# Fitting a nanobody to an ASCH domain

How can a binder grip a surface where charged side chains, greasy ones and bare backbone lie side by side? Covering a hydrophobic group is usually favorable, but a polar group taken from water needs a new partner. This site on a Carnobacterium ASCH domain-containing protein poses that problem. Nothing here has been assayed: structures and effects on binding are all computed.

Target sequence: MINESAKELWENFNLQIPNLPSHYELLSFGDNESTANEAAALVLEGLKTARTTLLSEYEDNDRPVPQKGDYSIILDGNQQAIGVVQTLKVSIMPFDEVTDEIAYEEGEGDRTLTNWRKVYQPYFQHQCENKNQLFSTTMEIVCEQFELVYAA

Starting nanobody: QVQLVESGGGLVQPGGSLRLSCAASGFSYGGGRRPSMGWFRQAPGQGLEAVAAIGGHVDTTYYADSVKGRFTISRDNSKNTLYLQMNSLRAEDTAVYYCAAARALRRIIDGEPDYWGQGTLVTVSS

Here is the predicted structure of the unmutated complex.
């Protein structure tokens, strides 16, 4: 399915940067319109420069783990393209080893590791429950750090 | 064109209060987005310091440690006006205060706003 908002945004970005690759991913945050809008605003404001995902979400959906240099188009809660991010670094680590740096870069709340655990542990637990899996704090998290390189 | 016009500076005694205003106009960010805005100050012989900032589309605020609990940033979107309420003023708050705006809040926090006002002098002295 083609997202026309994303196609237009990519074409406009391509006018500024010659020889861009033809491939980009679409990226929506969270599991509802409100969460997606809030996270997208944090990216646009420069407060969110990382995201964390259970490794199993990539494996279970046959999606490749992101790599440095990959482009993603950020979508808001209405599937409208708002900006282009480029992956700077990808790290895989257990949930209980996620750092205060990553928590700060996720951008939510007071940006502390304590708050990140309070928000993300229930979120990851719910994902595991939907797959009849038990969440463990030793489960691996893909920590992707990125930067906003273009915005509408 | 973008304009940021500060007002409300002046002479005040230690422990006193002032309210700075910044009237903003001329922004045309895509999608009707509002700028993130903030206040900087420059004391005599010192560099610029980011004092407080507020996001355009998030409720996030930033305050320098030196002003937390004493200063409050706010905005009135219907008037396109940014405010800084300064309470419990100290001599070290003496500075020229500049209104600033940027596309992203992070740019203000990092000391790299897109637009600057002309500044308004605040003097805290007996």
């Amino acid at each position: 399915m083609i997202n026309e908002s994303a196609k237009e945004l990519w074409e406009n970005f391509n006018l500024q940067i010659p020889n861009l690759p033809s491939h980009y991913e679409l990226l929506s945050f969270g599991d509802n319109e409100s969460t997606a809008n809030e996270a997208a605003a944090l990216v646009l404001e420069g407060l969110k420069t990382a995201r964390t995902t259970l490794l199993s979400e990539y494996e279970d959906n046959d999606r490749p783990v992101p790599q440095k240099g990959d482009y993603s188009i950020i979508l808001d809660g209405n599937q409208q393209a708002i900006g282009v991010v480029q992956t700077l670094k990808v790290s895989i680590m257990p949930f209980d080893e996620v750092t205060d740096e990553i928590a700060y870069e996720e951008g939510e709340g007071d940006r502390t590791l304590t708050n990140w655990r309070k928000v993300y542990q229930p979120y990851f637990q719910h994902q595991c429950e939907n797959k009849n899996q038990l969440f463990s704090t030793t489960m691996e998290i893909v920590c992707e750090q990125f930067e906003l390189v273009y915005a509408a | 064109q973008v304009q940021l016009v500060e007002s409300g500076g002046g002479l005040v005694q230690p422990g006193g209060s002032l309210r700075l205003s910044c009237a903003a106009s001329g922004f045309s960010y895509g999608g009707g987005r509002r700028p993130s805005m903030g206040w900087f100050r420059q004391a005599p012989g010192q560099g610029l310091e980011a004092v407080a900032a507020i996001g355009g589309h998030v409720d996030t605020t930033y305050y320098a440690d030196s002003v937390k609990g004493r200063f409050t940033i706010s905005r009135d979107n219907s008037k396109n006006t940014l405010y800084l309420q300064m309470n419990s003023l100290r001599a070290e708050d003496t500075a020229v205060y500049y209104c600033a705006a940027a596309r992203a809040l992070r740019r203000i926090i990092d000391g790299e706003p897109d637009y600057w006002g002309q500044g308004t002098l605040v003097t805290v002295s007996s």

Numbering is sequential along each chain, with no antibody scheme. Initially, the nanobody's CDR loops gather around target E45, G46 and L47. Each variant is compared with the baseline, the best design so far.

## 1. Binder position 33

Problem: Would the binder bind better or worse after R to H at position 33?

Solution: Worse, the model predicts. This CDR1 arginine only grazes target L44, yet with histidine the nanobody cannot be placed reliably. So faint a contact does not explain the loss.

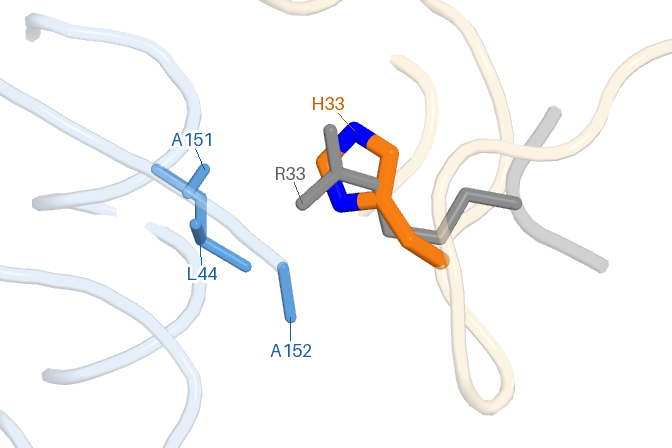
R to H at position 33, with the old side chain gray, the new one orange, and target L44, A151 and A152 blue. Throughout, dashed lines are the polar contacts of just the one model drawn; the text follows the consensus of the predictions, so the two can differ.

## 2. Binder position 106

Problem: Does the variant with R to L at position 106 hold the target more tightly?

Solution: Seemingly not; its predicted grip loosens. In CDR3, R106 rests against target G46 and makes a backbone-to-backbone hydrogen bond with E45. Leucine leaves the binding mode uncertain. It offers the same backbone groups, so arginine's reach or polarity probably matters.

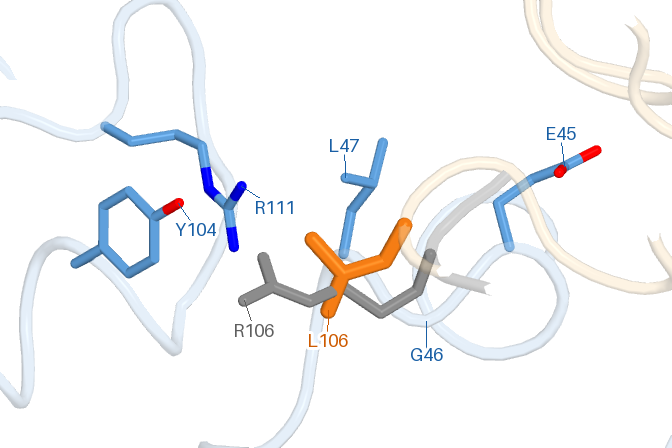
R to L at position 106, with target E45, G46 and L47.

## 3. Binder position 55

Problem: Consider G to D at position 55. Does it raise, lower, or preserve binding?

Solution: Lowers it, by prediction. This CDR2 glycine brushes target E45, and the variant has no dependable placement. Aspartate may crowd the loop or repel the glutamate.

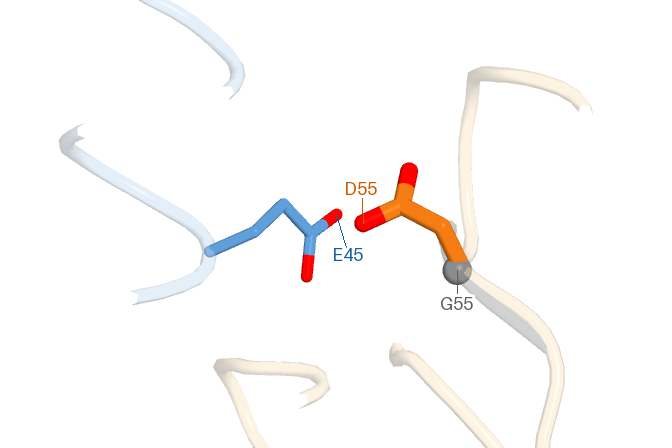
G to D at position 55 near target E45, with the variant laid onto the earlier pose.

## 4. Binder positions 104 and 109

Problem: Would binding be better or worse after A to R at position 104 and I to L at position 109?

Solution: Worse, as modelled. Binder A104 lies against target E45, while binder I109 skims target L47. No convincing complex emerges for the variant. Arginine may be too bulky, but the two effects cannot be separated.

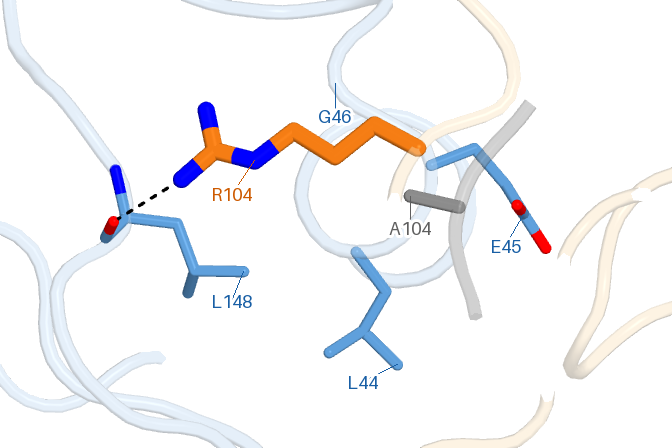
A to R at position 104, with target L44, E45, G46 and L148.

## 5. Binder position 59

Problem: Does the variant with D to G at position 59 hold on more tightly?

Solution: Seemingly yes; its predicted binding is far better. The aspartate has no lasting target contact, whereas the glycine backbone hydrogen-bonds to target E45. Removing a negative charge probably eases the approach to the glutamate, and glycine's flexibility may help CDR2 curl around it.

The nanobody also shifts. Its G31 gains hydrogen bonds to target Q16 and A151, and its R33 bonds to the backbone of target L148. Binder S36 and A104 let go of target E45, and binder T60 leaves target L47. This variant becomes the baseline.

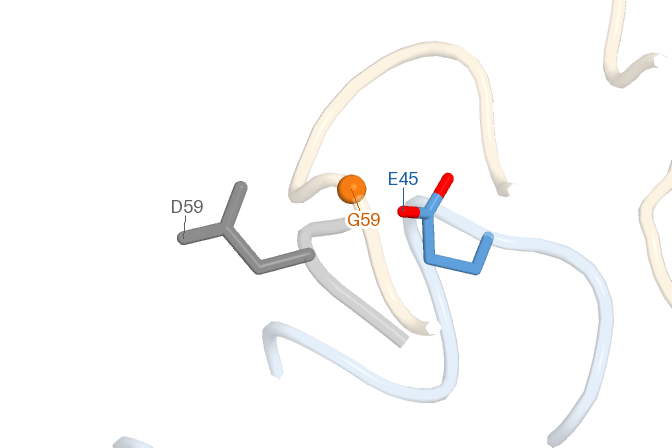
D to G at position 59 near target E45, with the old binder laid onto the new pose.

## 6. Binder positions 104 and 106

Problem: Consider A to H at position 104 with R to Y at position 106. Do they raise, lower, or preserve binding?

Solution: Lower it sharply, in the model. Binder A104 now sits against target G46. Binder R106 hydrogen-bonds to target T49 and the L47 backbone, and lies along T49 and Y104. With both rings introduced, no trustworthy arrangement is found. Crowding at 104 or lost hydrogen bonds at 106 could be responsible.

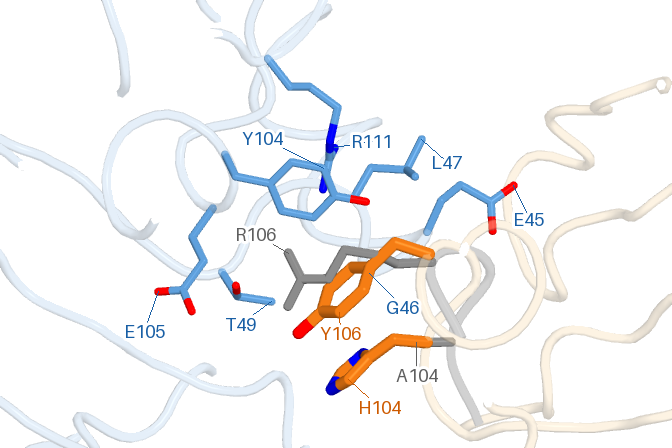
A to H at position 104 and R to Y at position 106, with target G46, L47, T49 and Y104.

## 7. Binder positions 62 and 103

Problem: Would the binder do better or worse after Y to K at position 62 and R to Y at position 103?

Solution: Worse, according to the prediction. Neither residue at 62 engages the target steadily, and tyrosine at 103 gives up a salt bridge to target E147. Binder V58 leaves target L44, while binder R106 loses its bond to target L47 and nears the like-charged R111. Poorer electrostatics is a plausible cause, though neither mutation is isolated.

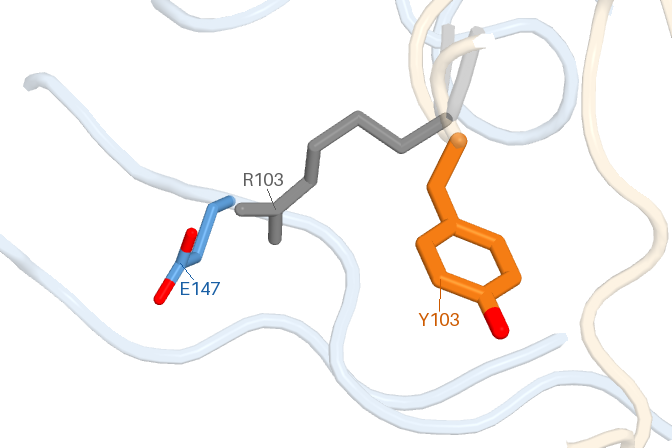
R to Y at position 103, with target E147.

## 8. Binder position 57

Problem: Does H to F at position 57 give a tighter hold?

Solution: Seemingly not; the computed grip loosens greatly. Binder H57 leans on target L44 while its backbone bonds to E45. With phenylalanine, the model cannot settle on a complex. A wholly nonpolar ring may suit this spot poorly, though the contacts do not show why.

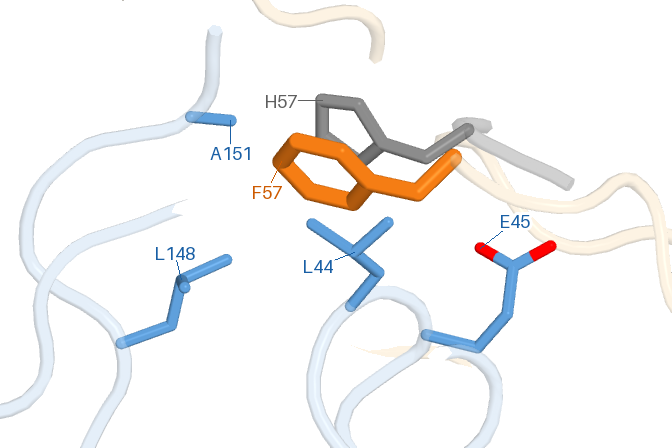
H to F at position 57 near target L44 and E45, with the variant laid onto the earlier pose.

## 9. Binder positions 31 and 57

Problem: Consider G to F at position 31 with H to F at position 57. Is binding raised, lowered, or preserved?

Solution: Greatly lowered, the model says. In the baseline, binder G31 bonds to target Q16 and A151, and binder H57 meets target L44 and E45. The variant's placement is uncertain. The mutation at 57 fares badly alone, so this says little about 31.

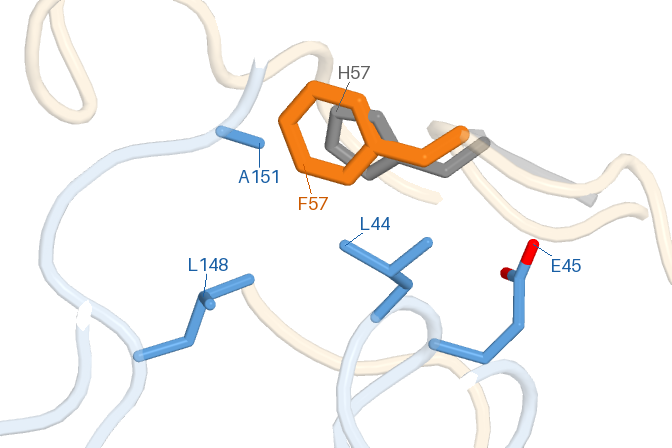
H to F at position 57, with target L44, E45, L148 and A151.

## 10. Binder positions 33 and 62

Problem: Would binding be better or worse after R to I at position 33 and Y to M at position 62?

Solution: Far better, by prediction. Binder R33 touches target L148 and V149 and bonds to the L148 backbone; isoleucine instead nestles against L148 and Y150. Methionine at 62 reaches target L47, where tyrosine has no stable contact. Binder T60 gains a hydrogen bond and packing with target E45, and binder R103 now bonds to the target's L148 backbone.

Both new side chains cover hydrophobic surface, which probably helps, though neither can be credited alone. Both enter the baseline.

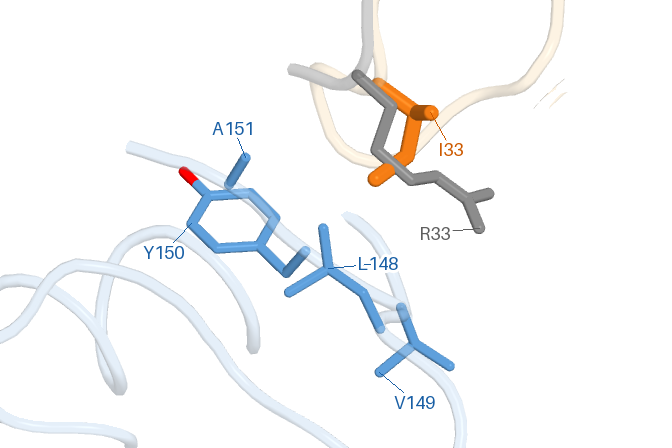
R to I at position 33, with target L148, V149 and Y150.

## 11. Binder position 104

Problem: Does the variant with A to L at position 104 hold on more tightly?

Solution: Seemingly not; its modelled grip loosens. Leucine touches target G46 as alanine does, but binder V58 loses contact with target L44. The added bulk finds no new partner and may nudge CDR2 aside.

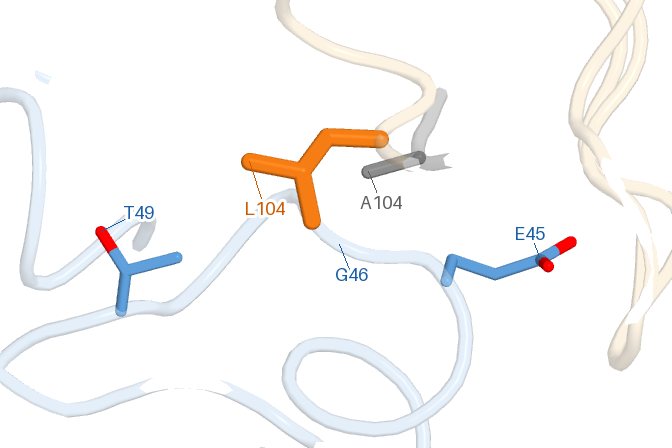
A to L at position 104, with target E45, G46 and T49.

## 12. Binder position 58

Problem: Consider V to L at position 58. Does it raise, lower, or preserve binding?

Solution: Lowers it, as computed. Leucine keeps valine's contacts with target A41, L44 and E45, but binder R106 loses its bond to the target's L47 backbone. The longer side chain may alter how the nanobody sits.

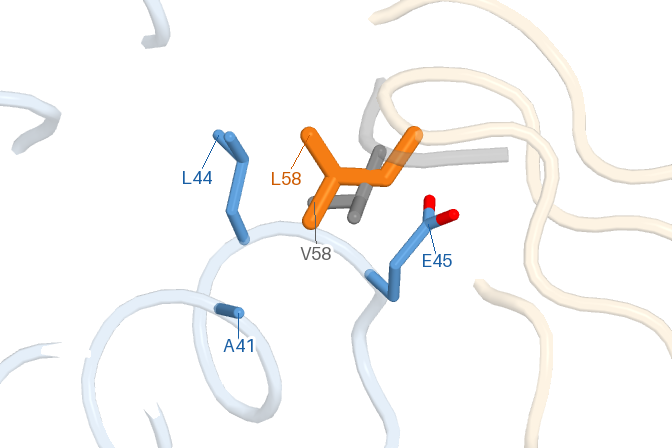
V to L at position 58, with target A41, L44 and E45.

## 13. Binder positions 33 and 103

Problem: Would the binder bind better or worse after I to W at position 33 and R to Y at position 103?

Solution: Much worse, the model predicts. Binder I33 fits against target L148 and Y150, and binder R103 bonds to that leucine's backbone. The variant has no reliable docking position. Tryptophan may be too large, or tyrosine may fail to replace arginine's hydrogen bond.

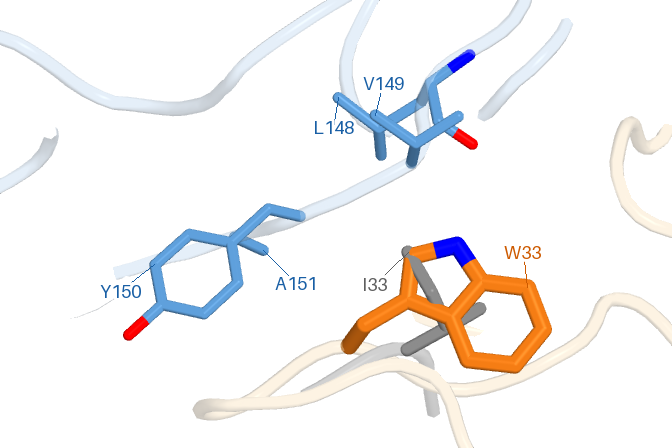
I to W at position 33, with target L148, V149 and Y150.

## 14. Binder positions 31 and 106

Problem: Does the variant with G to N at position 31 and R to L at position 106 grip more tightly?

Solution: Seemingly not; a looser hold is expected. Asparagine keeps glycine's backbone bonds and adds contacts with target V149 and Y150. Leucine touches target L47 and Y104 and bonds backbone-to-backbone with G46, but forfeits arginine's hydrogen bonds to L47 and T49. Binder T60 and R103 gain packing on target L47 and E147 respectively, while binder V58 leaves target L44.

The lost arginine bonds may outweigh the gains, consistent with leucine's earlier result alone at 106.

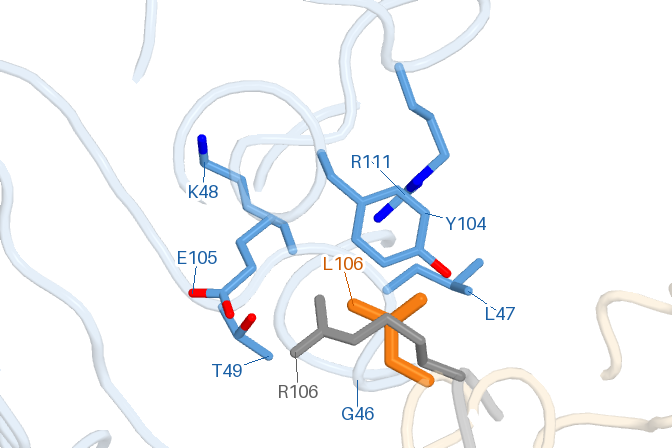
R to L at position 106, with target G46, L47, T49 and Y104.

## 15. Binder positions 56 and 106

Problem: Consider G to Y at position 56 with R to Y at position 106. Do they raise, lower, or preserve binding?

Solution: Lower it steeply, by prediction. The baseline bonds to target E45 through its G56 backbone, and to target L47 and T49 through its R106. The variant yields no clear binding mode. A ring at 56 may distort CDR2, but either mutation could be responsible.

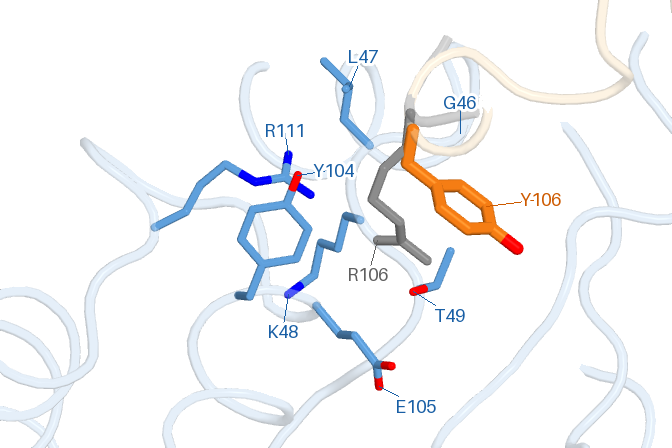
R to Y at position 106, with target L47, T49 and Y104.

## 16. Binder positions 57 and 62

Problem: Would binding be better or worse after H to Y at position 57 and M to Q at position 62?

Solution: Worse, as modelled. Tyrosine retains histidine's contacts and also reaches target A151. Glutamine trades packing on target L47 for a hydrogen bond to R111. Binder V58 and T60 lose packing on target L44 and E45 respectively. The new contacts may not repay that lost burial, though each mutation's share is unknown.

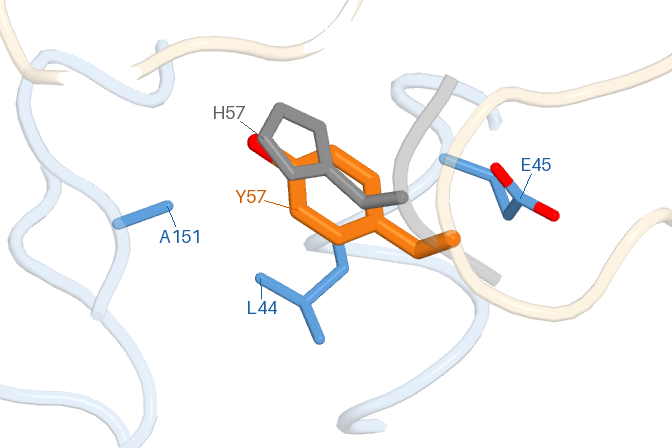
H to Y at position 57, with target L44, E45 and A151.

## What does this target want?

The best design, predicted to bind far better than the start, carries R to I at position 33, D to G at position 59 and Y to M at position 62.

Final sequence: QVQLVESGGGLVQPGGSLRLSCAASGFSYGGGIRPSMGWFRQAPGQGLEAVAAIGGHVGTTMYADSVKGRFTISRDNSKNTLYLQMNSLRAEDTAVYYCAAARALRRIIDGEPDYWGQGTLVTVSS

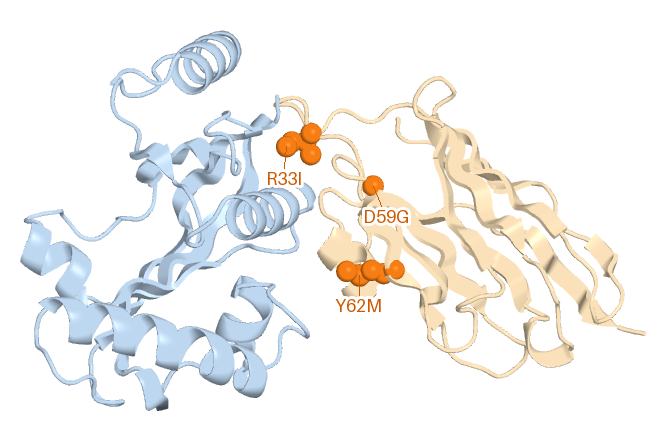
The final complex, with the target pale blue, the binder pale orange and the side chains that differ from the start as orange spheres.

The predictions favor a CDR2 whose backbone, from G56 through T60, wraps target E45 in hydrogen bonds. That loop does best with glycine at 55, 56 and 59, histidine at 57 and compact valine at 58. Around it, they favor moderate hydrophobic side chains: binder I33 on target L148 and Y150, and binder M62 and L105 on target L47.

Polar contacts complete the modelled interface. Binder G31 bonds to target Q16 and A151, binder R103 to target L148, binder R106 to target L47 and T49, and binder D110 to target Y104.

The predictions disfavor aspartate near target E45, extra bulk at binder 58 or 104, phenylalanine at 57, and replacing arginine at 106. Aromatic residues at 31, 33, 56 and 103 also appear in poorer variants, but only alongside other mutations, so the case against them is weaker.